# Side-chain swaps in a minibinder against ribosomal protein uS5

The target was the small ribosomal subunit protein uS5 from the Patescibacteria group.

Target sequence: MRKAKNYKNIKDTFETVILDISRVSRVTAGGKRLSFRVTLIVGDKSNFRVGLGIGKGKDVAQAIEKATADAQKHFITIPVKNGTIPFEVAAKEGAAQVIIKPAKEGKGVVAGGVVRSILRLGGVTNVTAKIIGRTTNSISNSRATLKALEQLAQAKPK

Starting binder: DEEAEKYAKKFIEAFKEKVKGKELSKEEQIEIFLDLFEEFKKKLNEKLGEDVLFKLSIILLKKLDEEGAQVFIRAMIELAKEKENQ

All structures and binding effects described here were computed, and none was measured.

## F to M at position 54, I to L at position 73

According to the prediction, this variant bound far worse than its parent, the best design so far, and it was dropped. In the parent, binder F54 (helix 3) lay against target I21, S22, R23, F36 and V60, while binder I73 (helix 4) covered target T16 and I18. The variant could not be placed reliably. Both swaps kept hydrophobic character, which suggested that shape mattered at one or both sites.

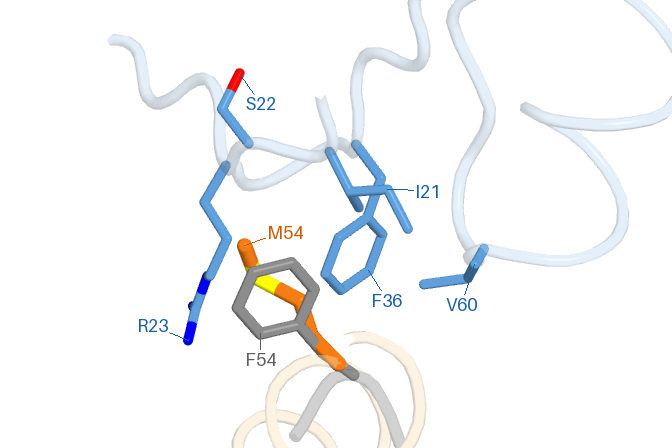
F to M at position 54 beside target I21, S22, R23, F36 and V60, with the old side chain gray, the new one orange and target residues blue. Each close-up shows one of several predicted models, with close polar atoms joined by dashes; the text follows the consensus of the predictions, so the two can differ.

## M to L at position 76, L to M at position 79

When these helix 4 swaps were modeled, the complex was greatly destabilized, and the parent was retained. Binder M76 had reached target A61 and I64, whereas leucine reached only A61. At binder position 79, methionine lost a marginal contact with target A61. Leucine's shorter reach may have contributed, even though binder I77 now touched target I64.

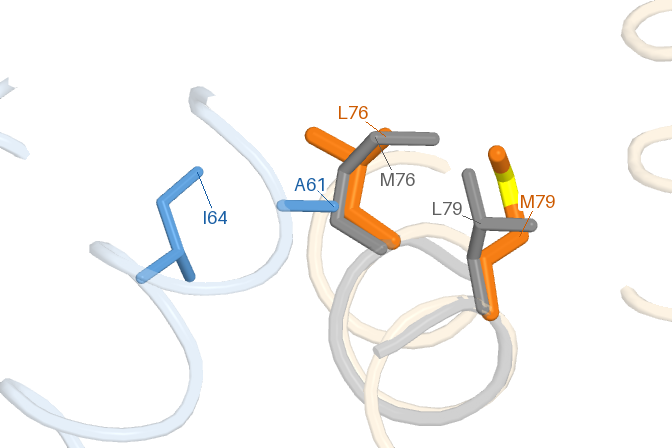
M to L at position 76 and L to M at position 79, with target A61 and I64.

## E to Y at position 66, I to S at position 73, K to N at position 81

Relative to the parent, these helix 4 swaps seemed to strongly disfavor complex formation in the model and were discarded. Binder E66 had formed a salt bridge with target R120, and binder K81 had grazed target E65. No dependable binding arrangement emerged. Tyrosine removed a pairing charge and serine removed much of the nonpolar bulk over target T16 and I18, so either could have been costly.

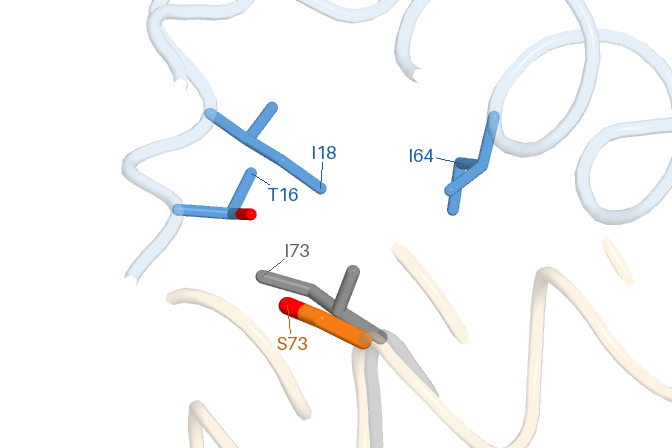
I to S at position 73, overlaid on the parent's pose, with target T16, I18 and I64.

## E to W at position 31, I to H at position 73, A to F at position 80

This variant was expected to bind less avidly than the parent and was not kept. In helix 2, binder W31 traded a salt bridge to target R2 and a hydrogen bond to Y7 for packing against R2, K5, Y7 and I10. Binder H73 still covered target T16 and I18, reached I64 and T68, and hydrogen-bonded to both threonines. Binder F80 added target Q62 to its neighbors A61 and E65. The broader contact did not help, perhaps because polar histidine suited the largely hydrophobic patch poorly.

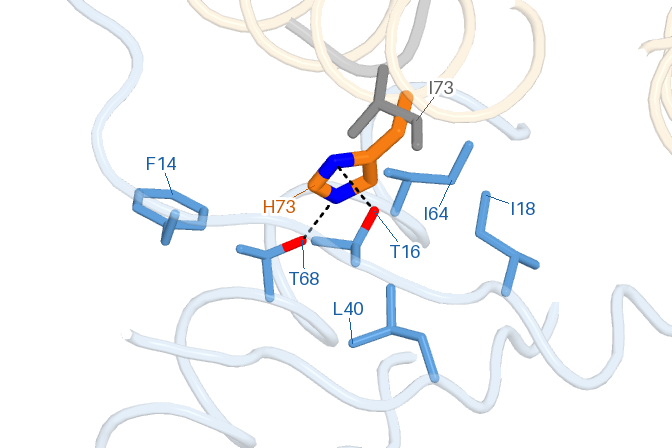
I to H at position 73, with target F14, T16, I18, L40, I64 and T68.

## F to A at position 72, R to Q at position 74, E to Y at position 82

The prediction had this helix 4 variant binding far worse, so the parent stood. Binder R74 had touched target I10, hydrogen-bonded to the K11 backbone and paired with D12. Binder E82 had paired with target R2 and rested on K5, while binder F72 only brushed target I64. The variant's position on the target was uncertain. Removing charges that complemented the target's N-terminal loop was a plausible cause.

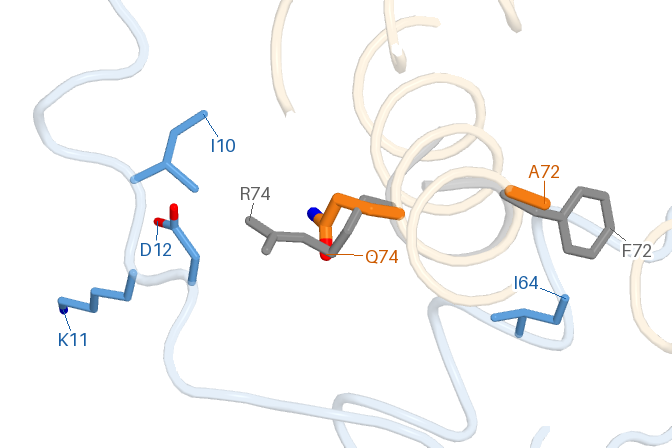
R to Q at position 74 and F to A at position 72, with target I10, K11, D12 and I64.

## I to V at position 30, E to K at position 31, L to V at position 36

Modeling these helix 2 swaps stabilized the complex, and the variant became the parent. Binder I30 and E31 had both contacted target Y7, and E31 had paired with target R2, yet none of the new side chains touched the target steadily. Binder E27 also left target Y7 and no longer sat near the like-charged D12. Relief of that repulsion may have helped, but the contacts did not clearly explain the gain.

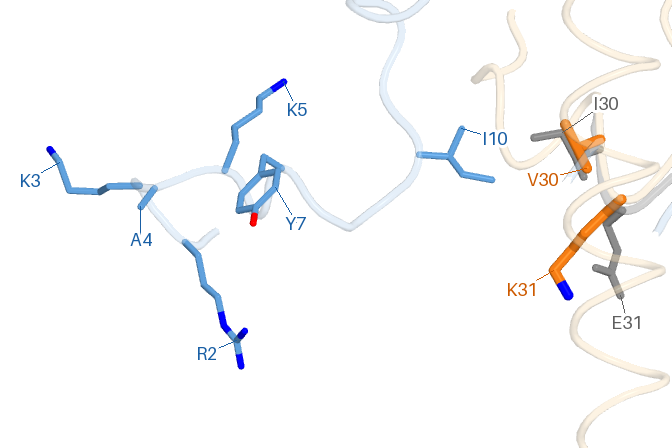
E to K at position 31 and I to V at position 30, with target R2, K3, A4, K5, Y7 and I10.

## G to D at position 49, E to Y at position 78

Relative to the new parent, this pair was predicted to favor complex formation and was carried forward. Binder position 49, in a loop, made no lasting target contact before or after. In helix 4, binder E78 had touched target I10, whereas Y78 met both Y7 and I10. Binder E27, V30 and K31 also closed onto target I10. An aromatic ring probably suited these nonpolar loop residues better than a carboxylate, although neither swap was tested alone.

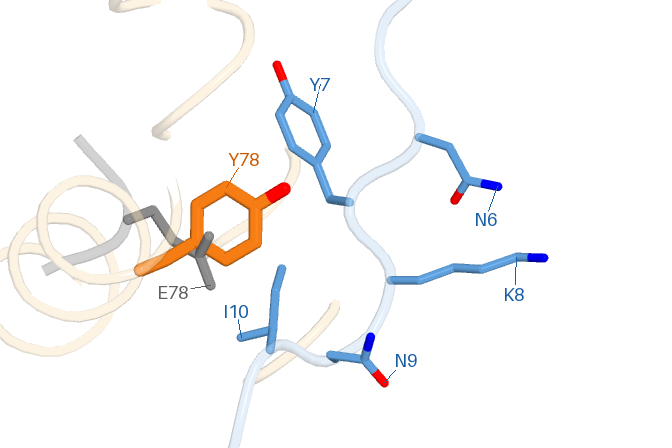
E to Y at position 78, with target N6, Y7, K8, N9 and I10.

## E to N at position 50, M to F at position 76

This variant was expected to bind about as avidly as the parent, which remained in place. In helix 3, binder N50 kept the contacts with target F36 and D59 and added a hydrogen bond to the K58 backbone. Binder F76 preserved contact with target A61 and I64 and extended to V60. Phenylalanine thus appeared to be tolerated where leucine had fallen short of I64.

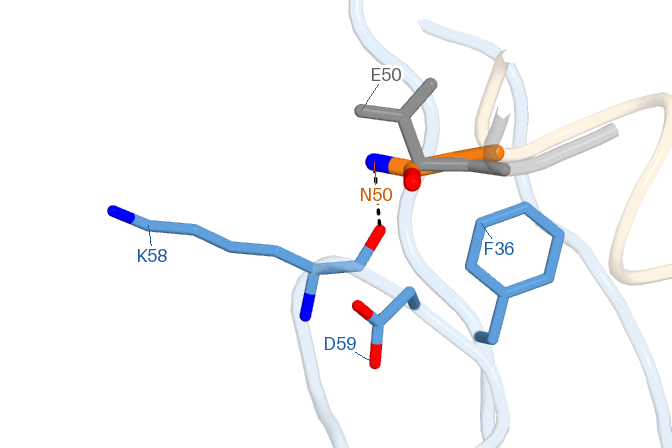
E to N at position 50, with target F36, K58 and D59.

## R to N at position 74, M to L at position 76

According to the prediction, this variant bound worse than the parent, and it was set aside. Binder N74 still touched target T13 and hydrogen-bonded to it, but lacked arginine's bond to the K11 backbone and salt bridge with D12. Binder L76 again missed target I64, as did binder F72. Both swaps shortened a side chain, and either loss of reach could have accounted for the result.

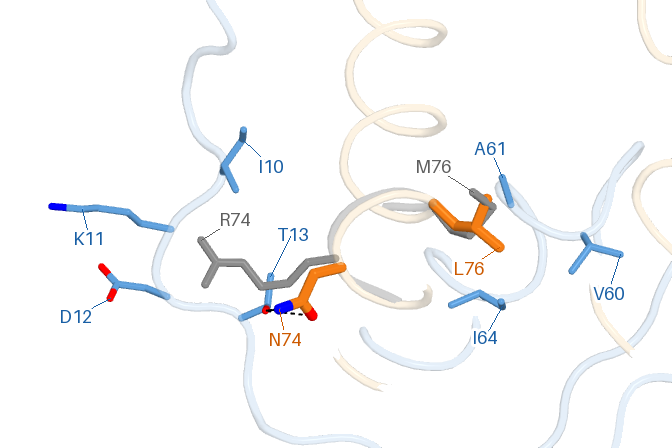
R to N at position 74 and M to L at position 76, with target I10, K11, D12, T13, V60, A61 and I64.

## D to Y at position 51, R to F at position 74, A to M at position 80

When these swaps were modeled, the complex was severely destabilized, and none was kept. In helix 3, binder Y51 lay against target R23 without aspartate's salt bridge. Binder F74 spread over target I10, T13, F14 and E15 but gave up arginine's polar bonds. Binder M80 added contact with target Q62, and binder D35 lost its hold on target Y7. Added packing apparently could not replace the charge pairs.

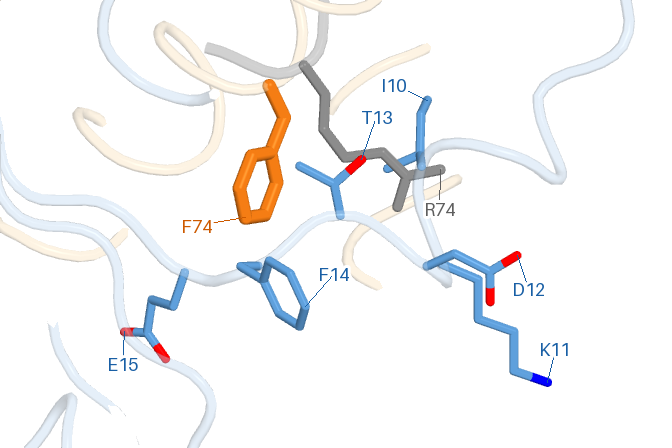
R to F at position 74, with target I10, K11, D12, T13, F14 and E15.

## S to L at position 57, I to N at position 73

In the model, this pair seemed to strongly disfavor complex formation, leaving the parent unchanged. In helix 3, binder S57 had skimmed target I21 and V60, whereas L57 settled against V60. Binder N73 stayed on target T16 and I18 and hydrogen-bonded to T16, while binder R74 lost its salt bridge with target D12. As with histidine, hydrogen bonding at position 73 may have been a poor substitute for isoleucine's nonpolar fit.

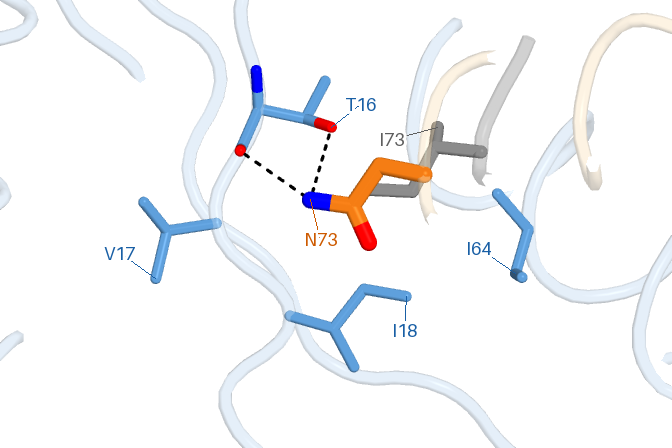
I to N at position 73, with target T16, V17, I18 and I64.

## E to N at position 27, L to I at position 53, K to R at position 55

This variant was expected to bind much as the parent did and was not adopted. In helix 2, binder N27 kept contact with target I10 and added hydrogen bonds to its backbone and to D12. In helix 3, binder I53 lost faint contacts with target D59, V60 and A61, and binder R55 lost one with target R23. These peripheral changes apparently mattered little or canceled out.

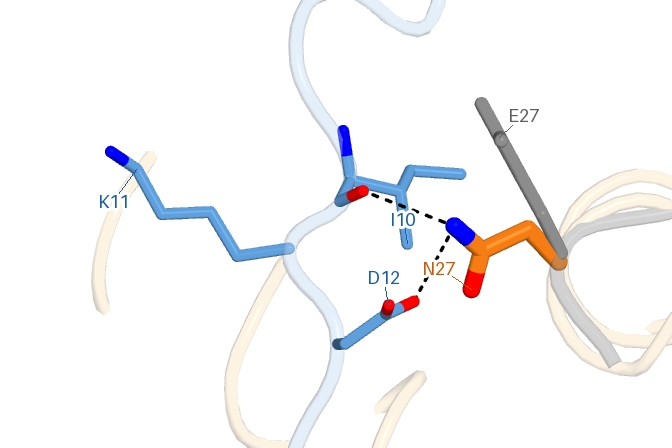
E to N at position 27, with target I10, K11 and D12.

## V to G at position 30, K to S at position 55, R to H at position 74

The prediction placed this variant's binding far below the parent's, and it was discarded. Binder G30 lost valine's contact with target I10, while binder S55, like lysine, only grazed target R23. Binder H74 gave up target K11, D12 and T13 and merely brushed F14. Binder K31 and L34 also left target Y7. The grip on the N-terminal loop had evidently loosened, possibly aided by glycine's tendency to destabilize helices.

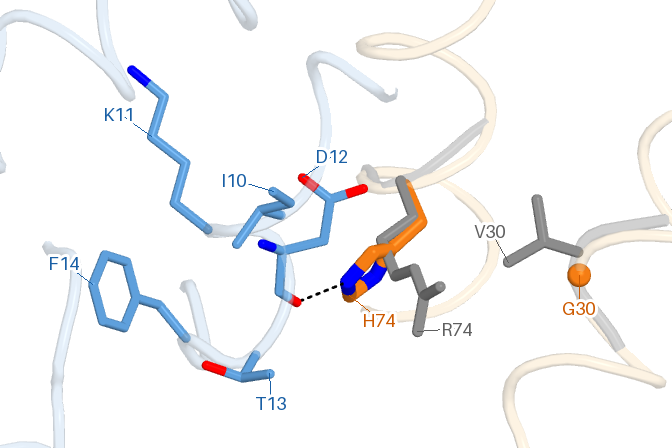
R to H at position 74 and V to G at position 30, with target I10, K11, D12, T13 and F14.

## L to A at position 61, K to W at position 81

Modeling this pair greatly destabilized the complex, so the parent was retained. In helix 3, binder L61 had covered target I18 and I21, which alanine scarcely reached. Binder K81 had rested on target E65, near the like-charged K11, whereas W81 touched N6 instead. Binder D35 also lost its hydrogen bond to target Y7. Uncovering the hydrophobic strand residues was a likely cost, though not separable from the tryptophan's effect.

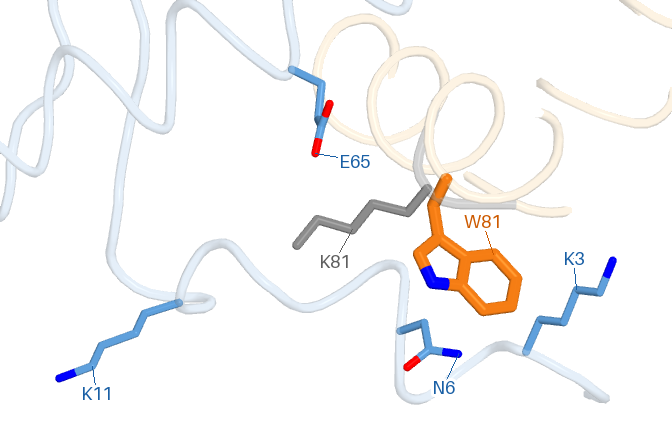
K to W at position 81, with target K3, N6, K11 and E65.

## K to M at position 26, V to M at position 52

Relative to the parent, these swaps in helices 2 and 3 were predicted to favor complex formation and were kept. Neither binder position touched the target steadily before or after, so direct contacts did not explain the gain. An effect on the binder's own packing was possible.

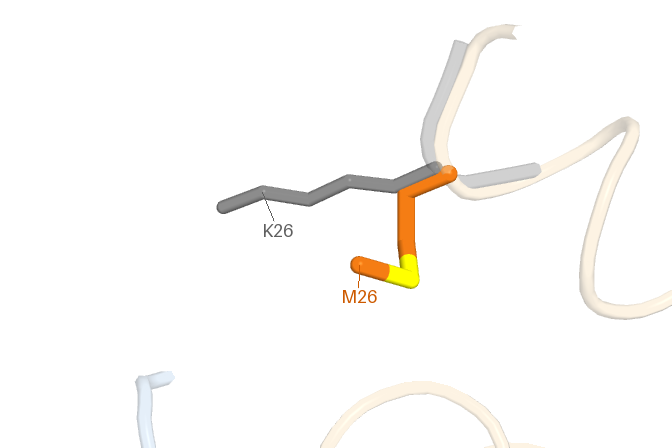
K to M at position 26, with no target residue near enough to be drawn.

## The final design and what the predictions favored

That last variant was the best overall, with a confidently modeled interface and far better predicted binding than the start. It carried the new residues M26, V30, K31, V36, D49, M52 and Y78.

Final binder: DEEAEKYAKKFIEAFKEKVKGKELSMEEQVKIFLDVFEEFKKKLNEKLDEDMLFKLSIILLKKLDEEGAQVFIRAMIYLAKEKENQ

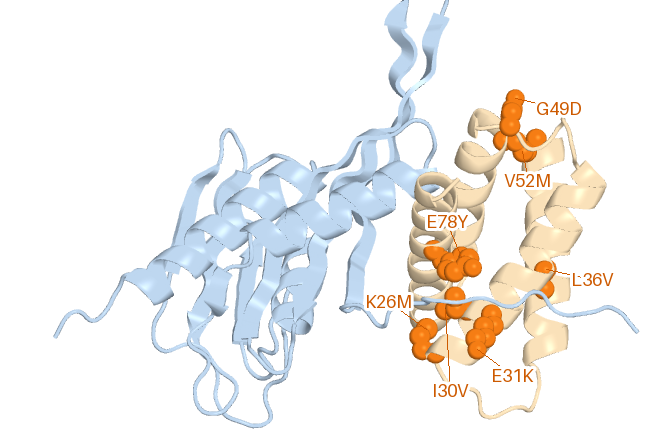
The final complex, with the target pale blue, the binder pale orange and side chains that differ from the start as orange spheres.

Because swaps came in groups, preferences at single positions remained inferences. The predictions favored a well-fitted hydrophobic center: binder F54 on target I21, F36 and V60, binder L61 on target I18, and binder I73 on target T16 and I18. Binder position 76 appeared to need methionine or phenylalanine to span target A61 and I64, with I77 and a small A80 alongside on the same target helix.

At the target's N-terminal loop, the predictions favored nonpolar cover for Y7 and I10, supplied by binder Y78, V30, K31 and L34, with binder D35 hydrogen-bonding to Y7. They also favored arginine at binder position 74, although in the final model it bonded to the target T13 backbone rather than pairing with D12. Salt bridges ringed the interface, from binder D51 to target R23, binder E38 to target K5, binder K81 to target E65 and binder K83 to target D59.

Every variant that replaced binder I73 or R74, put leucine at position 76 or enlarged A80 was predicted to bind worse. The predictions therefore favored avoiding those swaps, along with trimming the hydrophobic center or trading the D51 salt bridge for aromatic bulk.